Q: How does a nanobody grip a patch of helices and loops where charged groups and exposed backbone lie among aromatic rings and aliphatic side chains? The target is sugar fermentation stimulation protein B from Gammaproteobacteria.

Target sequence: MSTLESAKKSQKESDWHRADIVAALHKQGWSLRRLSLHHGYKSAGALKNALDRPWPKGQKIIADAIGISPDEIWPTRYHKAFSGEWN

Starting nanobody: QVQLQESGGGLVQAGGSLRLSCTTSGRTSNLSVLSWFRQAPGEEREFVGAIGRFSGITYYADSVKGRFTISRDNAKNTFYLQMNSLKTEDTAVYYCAASTGTVGYERPEAYDYWGQGTQVTVSS

This is the structural model for those sequences.
């Protein structure tokens, strides 16, 4: 891997593992299912989709519940807003 | 350390409008929920409404829904309570509050930081 390619790949930060996100919700007294229903989604599994793919609204709802900024939980989803031209 | 400072309280006639401001300062990076409570003499603090810092989703007590609106200006580290169609029973000291946690946002015990309060008096 070249030095230039390594510098380009420096955006690869660790998003929180989904298990850590779920555990943080549980420590705050939430589950993804209860949080989904609390926010009016018909499916109790709705907010789980934010773990699988970028979804800004769902991410912000989870972040409120955890008390940590969404860009700290999913750095790779927010750093992609400035160009990914090397990837 | 988070500091909250309310402003905008005062005397207003029933049917009138008033906007309260709450400016946050200090180590605000971990705040997740911002809220307004109120307390009339001899009463317990009553939830008025809240806003999720990241989502912007607002929540209101039934007694104020449709009349009060919470908004925020993140650039100024300030959030607002717009009170319309005021009634004499809205007379109270209004407090802003902030929490680093989230469950039970309608309960005063969920909040770590409080402002000093601002008096709102609604006359007939």
């Amino acid at each position: 891997m070249s030095t230039l390619e390594s510098a380009k790949k420096s955006q690869k930060e660790s998003d929180w593992h989904r298990a850590d996100i779920v555990a943080a919700l549980h420590k705050q007294g939430w589950s993804l299912r209860r949080l989904s229903l609390h926010h009016g989604y018909k499916s109790a599994g709705a907010l789980k989709n934010a773990l699988d793919r970028p979804w800004p609204k769902g991410q912000k709802i989870i972040a409120d519940a955890i008390g940590i900024s969404p860009d700290e939980i999913w750095p790779t989803r927010y750093h992609k807003a400035f160009s990914g031209e090397w990837n | 350390q988070v500091q909250l400072q309310e402003s905008g309280g005062g005397l207003v006639q029933a049917g009138g409008s008033l906007r309260l401001s709450c400016t946050t300062s200090g180590r605000t990076s971990n705040l997740s929920v911002l809220s307004w409570f109120r307390q009339a003499p001899g009463e317990e603090r009553e939830f008025v409404g809240a806003i999720g810092r990241f989502s912007g989703i607002t929540y209101y007590a039934d007694s104020v829904k449709g009349r009060f609106t919470i908004s925020r200006d993140n650039a100024k580290n300030t959030f607002y309570l717009q009170m319309n169609s005021l009634k004499t029973e809205d007379t109270a000291v209004y407090y802003c509050a902030a929490s680093t946690g989230t469950v039970g946002y309608e309960r005063p015990e969920a909040y770590d930081y409080w402002g000093q309060g601002t008096q709102v008096t609604v006359s007939s």

A: It has to cover the nonpolar surface while giving buried polar groups new partners in place of water. In the starting model, the binder's CDR2 loop gathers around target Asp64 and reaches His39, while CDR3 lies against target Gln28, Gly29 and Trp30. Every structure and binding effect here is computed rather than measured. Numbering runs sequentially along each chain, without an antibody scheme.

Q: Each round is compared with the parent, the best design so far. What does Tyr105Pro do in CDR3?

A: Binder Tyr105 only grazes target His38. With proline, predicted affinity is lower, so the parent stays. The proline cannot be placed reliably, which leaves the cause open, though it may restrict the loop's shape.

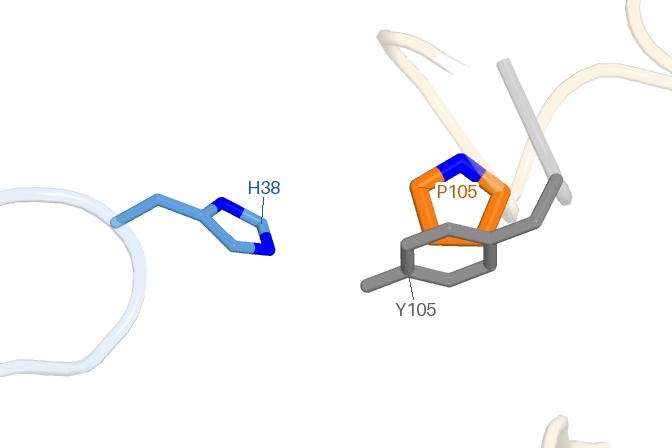
Tyr105Pro beside target His38, with the old side chain gray, the new one orange and target residues blue. In every panel, a dashed line is a polar contact in that particular model; the text counts only contacts that most of the models share.

Q: What about Thr100Arg and Val103Leu together, both in CDR3?

A: Thr100 brushes target Ile66 and Gly67, and Val103 rests against Gln28, Gly29 and Trp30. Predicted affinity rises sharply, and this becomes the parent. Arg100 lightly touches target Gln28 and Ile66, while Leu103 lies against Trp30 alone. These sparse contacts do not explain the gain, and neither mutation can be credited separately.

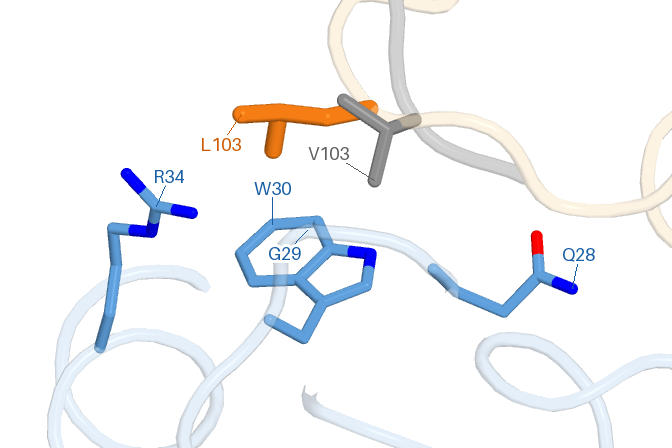
Val103Leu with target Gln28, Gly29, Trp30 and Arg34.

Q: And Leu103Tyr?

A: Leu103 leans on target Trp30. The variant ranks better, and tyrosine is carried forward. It spreads across target Gln28, Gly29, Trp30 and Arg34, so a broad ring probably covers this stretch more fully than leucine can.

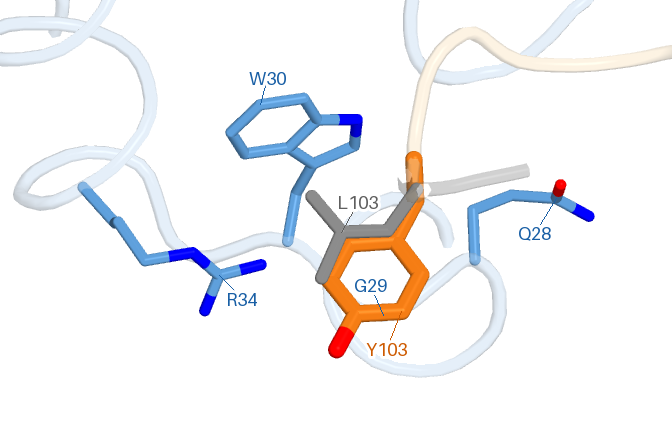
Leu103Tyr with target Gln28, Gly29, Trp30 and Arg34.

Q: How does Tyr103Thr compare?

A: Tyr103 spans the patch just described. Predicted affinity falls steeply, and tyrosine stays. Thr103 reaches only target Gln28, and neighboring binder Thr102 loses its hydrogen bond to Trp30 and its packing against Asp64 and Ala65. The small polar side chain seems unable to keep this part of the loop seated.

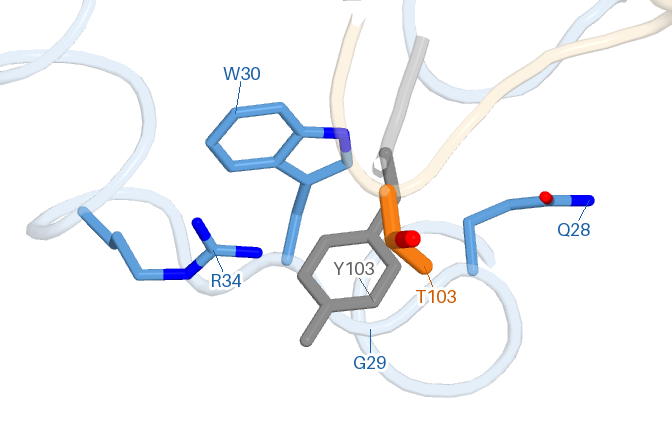
Tyr103Thr with target Gln28, Gly29, Trp30 and Arg34.

Q: What happens with Asn30Ser in CDR1?

A: Binder Asn30 makes glancing contact with target Gly67. Predicted affinity is essentially unchanged, and the parent keeps asparagine. Serine makes the same faint contact, suggesting that neither side chain contributes much at this edge.

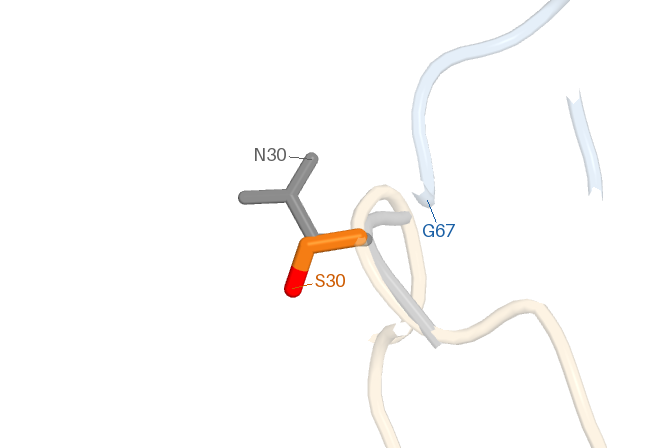
Asn30Ser near target Gly67.

Q: Back in CDR3, what does Arg100Ala do?

A: In the current parent, Arg100 hydrogen-bonds to the backbone of target Ile66 and lies against Gly67. The predicted effect is strongly negative, so arginine remains. Alanine only skims those two residues, probably because it has neither the reach nor a side-chain donor for a backbone carbonyl.

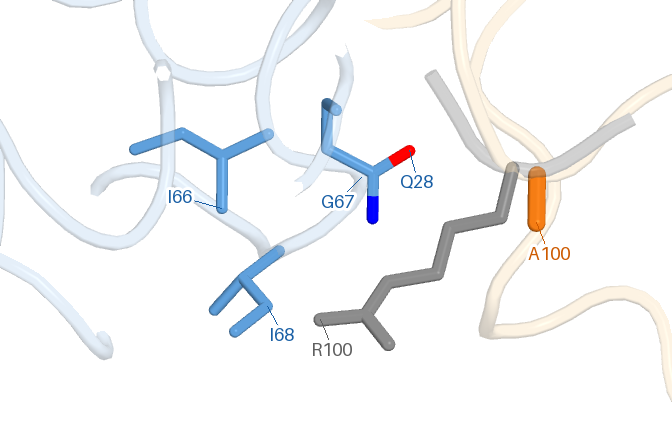
Arg100Ala with target Gln28, Ile66, Gly67 and Ile68.

Q: And Ser32Lys in CDR1?

A: Ser32 sits against target Asp64 and hydrogen-bonds to its backbone. The variant ranks far worse and is set aside. The lysine's position is uncertain, so any explanation is tentative. Although its charge might seem to suit aspartate, its long chain may not fit where serine tucks in.

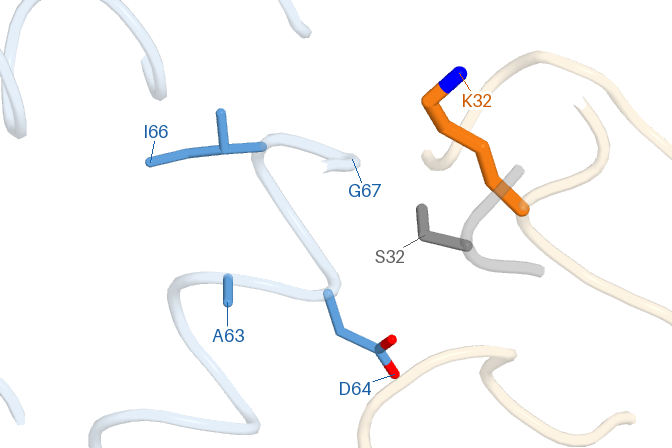
Ser32Lys with target Ala63, Asp64, Ile66 and Gly67.

Q: What does the round with Tyr105Lys show?

A: In this parent, Tyr105 both presses against target His38 and hydrogen-bonds to it. Predicted affinity is much lower, and tyrosine is retained. Lys105 merely brushes target Gln28. Binder Tyr103 gains contact with His39, but Tyr59 loses its hydrogen bond to that histidine, and Thr102 loses its bond to Trp30 and its packing against Asp64. The ring at 105 may therefore help align the wider interface.

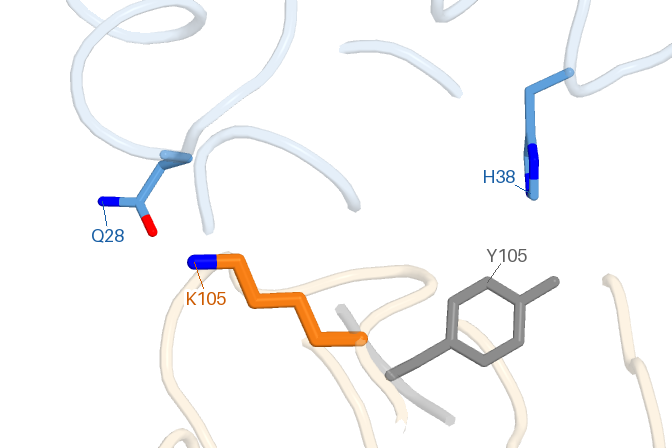
Tyr105Lys with target Gln28 and His38.

Q: What about the adjacent mutation, Glu106Asp?

A: Glu106 has no lasting contact with the target. Predicted affinity increases, and aspartate joins the parent. It has no lasting contact either, so the interface offers no direct explanation. Holding the same charge on a shorter side chain might influence the conformation of CDR3.

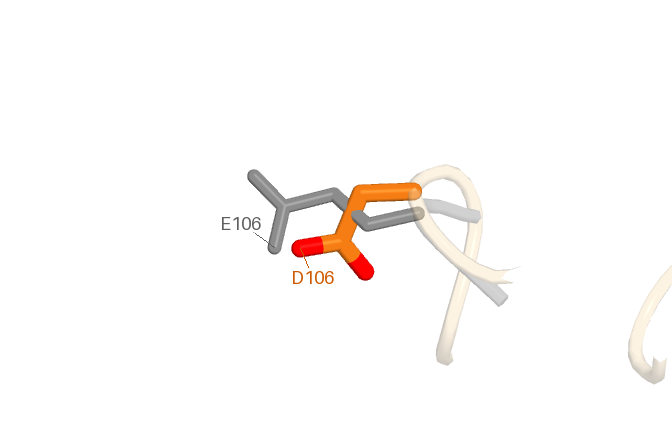
Glu106Asp, with no target residue near enough to be drawn.

Q: In CDR2, how does Tyr59His fare?

A: Tyr59 forms a hydrogen bond with target His39. Predicted affinity decreases greatly, leaving the parent as it is. His59 settles against target His38 without that bond. Histidine is also aromatic and polar, but it probably cannot reach as far as the tyrosine hydroxyl.

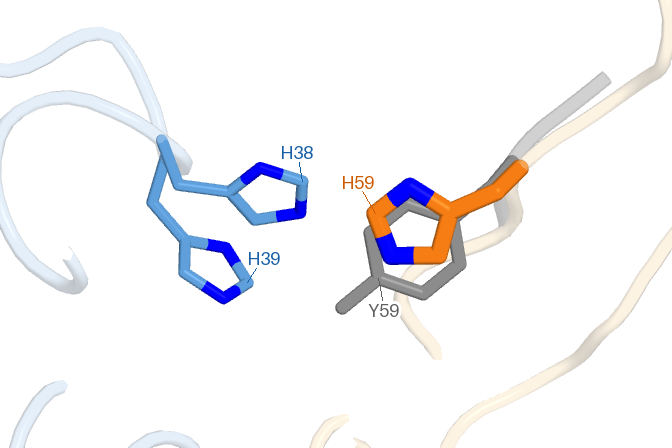
Tyr59His with target His38 and His39.

Q: What if Thr102Val and Tyr103Leu are combined in CDR3?

A: Thr102 hydrogen-bonds to target Trp30, shares a backbone-to-backbone bond with Asp64, and nestles against Asp64 and Ala65. Tyr103 here covers Gly29 and Trp30. The pair ranks far worse and is dropped. Leu103 still covers those two residues, but Val102 has no stable contact, and binder Tyr105 loses its bond to His38. Valine replaces threonine's hydroxyl with a methyl, a plausible cost, but leucine has already ranked below tyrosine at 103, so both may contribute.

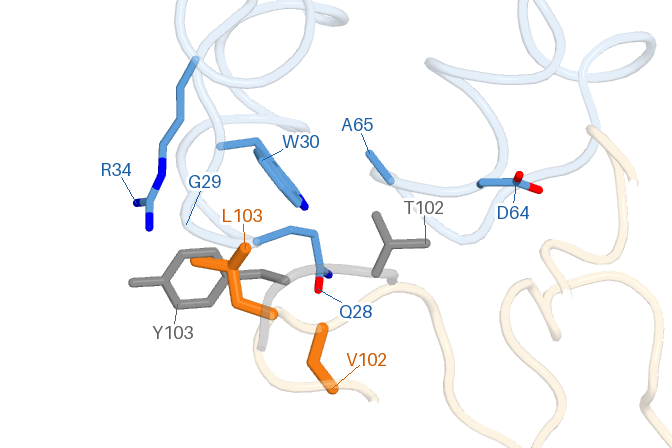
Thr102Val and Tyr103Leu with target Gln28, Gly29, Trp30, Arg34, Asp64 and Ala65.

Q: And Ser32Thr in CDR1?

A: Ser32 touches target Asp64 and bonds to its backbone. Predicted affinity falls by a wide margin, so serine stays. Threonine preserves both contacts and adds Gly67, while binder Ser55 gains target Ile61 and Phe54 loses Ile68. These shifts do not readily account for so large a drop. Taken with the lysine result, they suggest little tolerance for extra bulk.

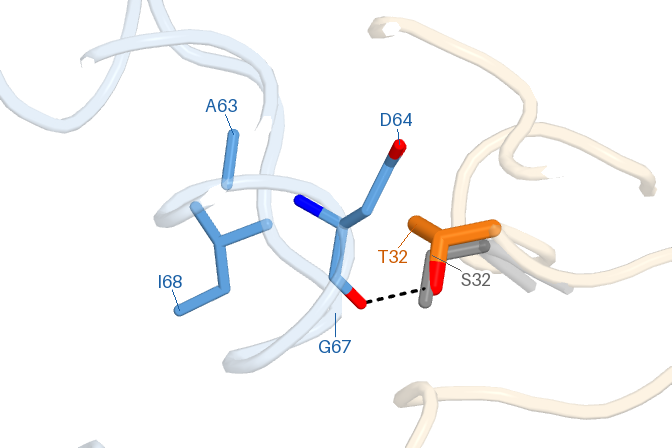
Ser32Thr with target Ala63, Asp64, Gly67 and Ile68.

Q: What comes of Gly101Arg with Thr102Val?

A: In CDR3, Gly101 lies lightly along target Gln28 and the stretch from Asp64 to Gly67. Thr102 has its bonds to Trp30 and the Asp64 backbone, plus packing against Asp64 and Ala65. The predicted effect is large and negative, and neither mutation is kept. Arg101 only grazes Gln28, and Val102 keeps the packing but neither bond. Crowding at 101 and the missing hydroxyl are both possible causes, and this round cannot separate them.

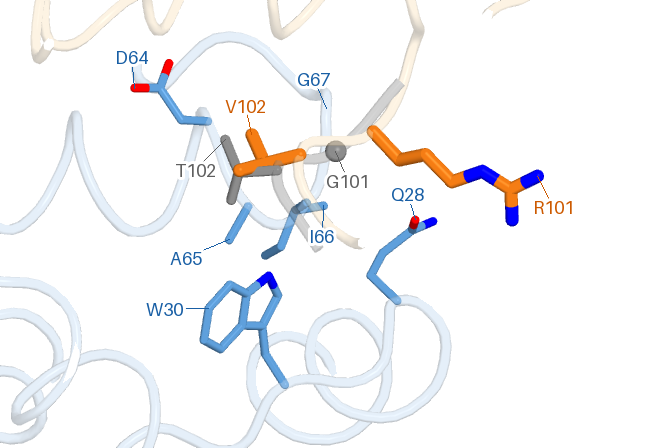
Gly101Arg and Thr102Val with target Gln28, Trp30 and Asp64 through Gly67.

Q: What about Gly101Leu alone?

A: Gly101 starts with the same light contacts. Predicted affinity is lower, and glycine remains. Leu101 bonds through its backbone to target Trp30 and Asp64 and rests on Asp64 and Ala65, while Thr102 loses that packing and its Trp30 bond. The loop appears to shift so that leucine takes threonine's place. New contacts from binder Ser55, Arg100 and Tyr103, to target Ile61, Gln28 and Arg34 respectively, apparently do not compensate.

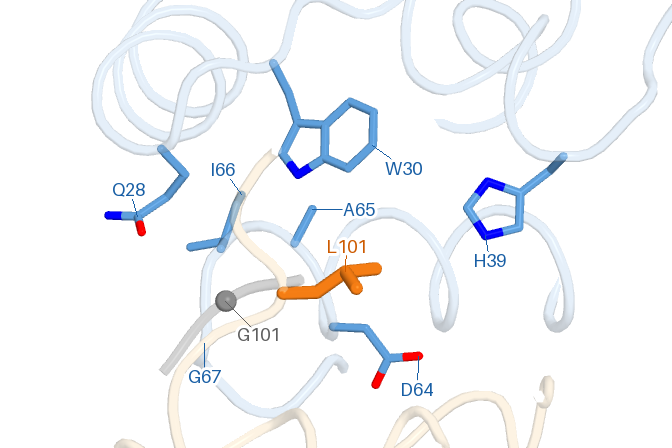
Gly101Leu with target Gln28, Trp30, His39 and Asp64 through Gly67.

Q: What does Arg53Leu do in CDR2?

A: Arg53 hydrogen-bonds to target Asp64 through its own backbone. Predicted affinity is higher, and leucine enters the parent. The backbone bond persists, so the contacts leave the gain unexplained. Arginine shows no salt bridge to lose, and leucine may suit the local shape of the loop better.

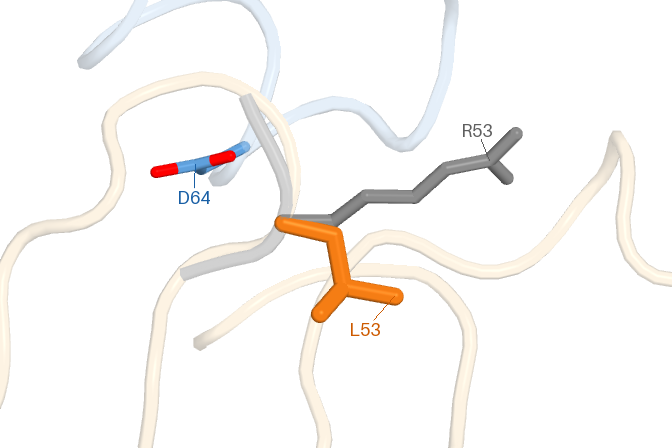
Arg53Leu beside target Asp64.

Q: And Tyr59Leu?

A: Tyr59 still bonds to target His39. Predicted affinity decreases sharply, so tyrosine is kept. Leu59 makes only faint contact with target His38, and binder Tyr105 loses its bond to that residue. As with histidine at 59, the likely problem is the absence of a hydroxyl held out toward His39.

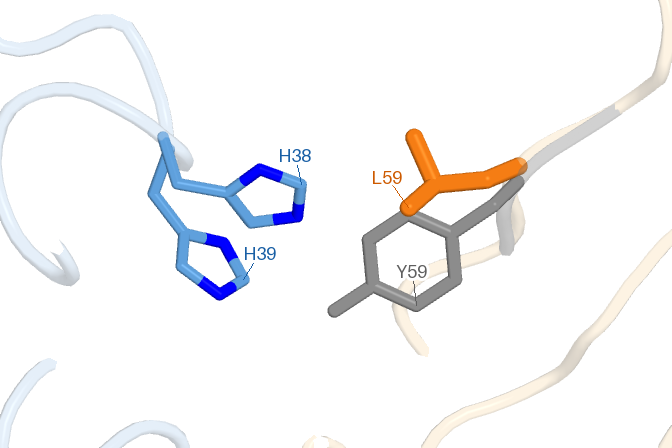
Tyr59Leu with target His38 and His39.

Q: Which design ranks best overall?

A: The one carrying Arg53Leu, Thr100Arg, Val103Tyr and Glu106Asp relative to the start. Its predicted affinity is far higher than the starting nanobody's, and its interface is modelled with confidence.

Its sequence: QVQLQESGGGLVQAGGSLRLSCTTSGRTSNLSVLSWFRQAPGEEREFVGAIGLFSGITYYADSVKGRFTISRDNAKNTFYLQMNSLKTEDTAVYYCAASRGTYGYDRPEAYDYWGQGTQVTVSS

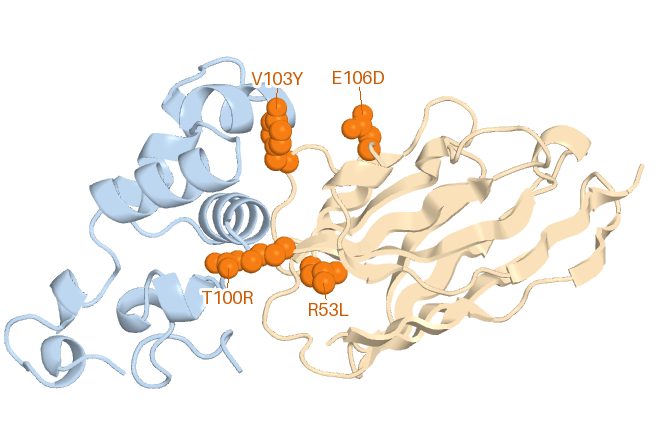
The whole final complex, with the target pale blue, the binder pale orange and side chains that differ from the start as orange spheres.

Q: So what does this target want from a binder?

A: The predictions favor surrounding target Asp64 with neutral hydrogen-bond partners: the binder backbone at 53, 54 and 55, the Ser55 hydroxyl, and a small Ser32 that meets the aspartate's backbone. Around these, Phe54 covers target Lys60, Ala63, Asp64 and Ile68 through Pro70, and Ile57 meets His39 and Ile61, although no round varies 54, 55 or 57.

They also favor tyrosines at 59 and 105, bonding to target His39 and His38, and a broad ring at 103 over Gln28, Gly29 and Trp30. Elsewhere in CDR3 they prefer a long arginine at 100 beside target Gly67, and glycine at 101. Thr102 supplies a bond to Trp30, though it is only ever replaced alongside another mutation. Leu53 and Asp106 raise predicted affinity without adding contacts.

The changes to avoid, on these predictions, are added bulk at 32 or 101, short side chains at 100 or 103, and replacements for the tyrosines that face the target's two histidines.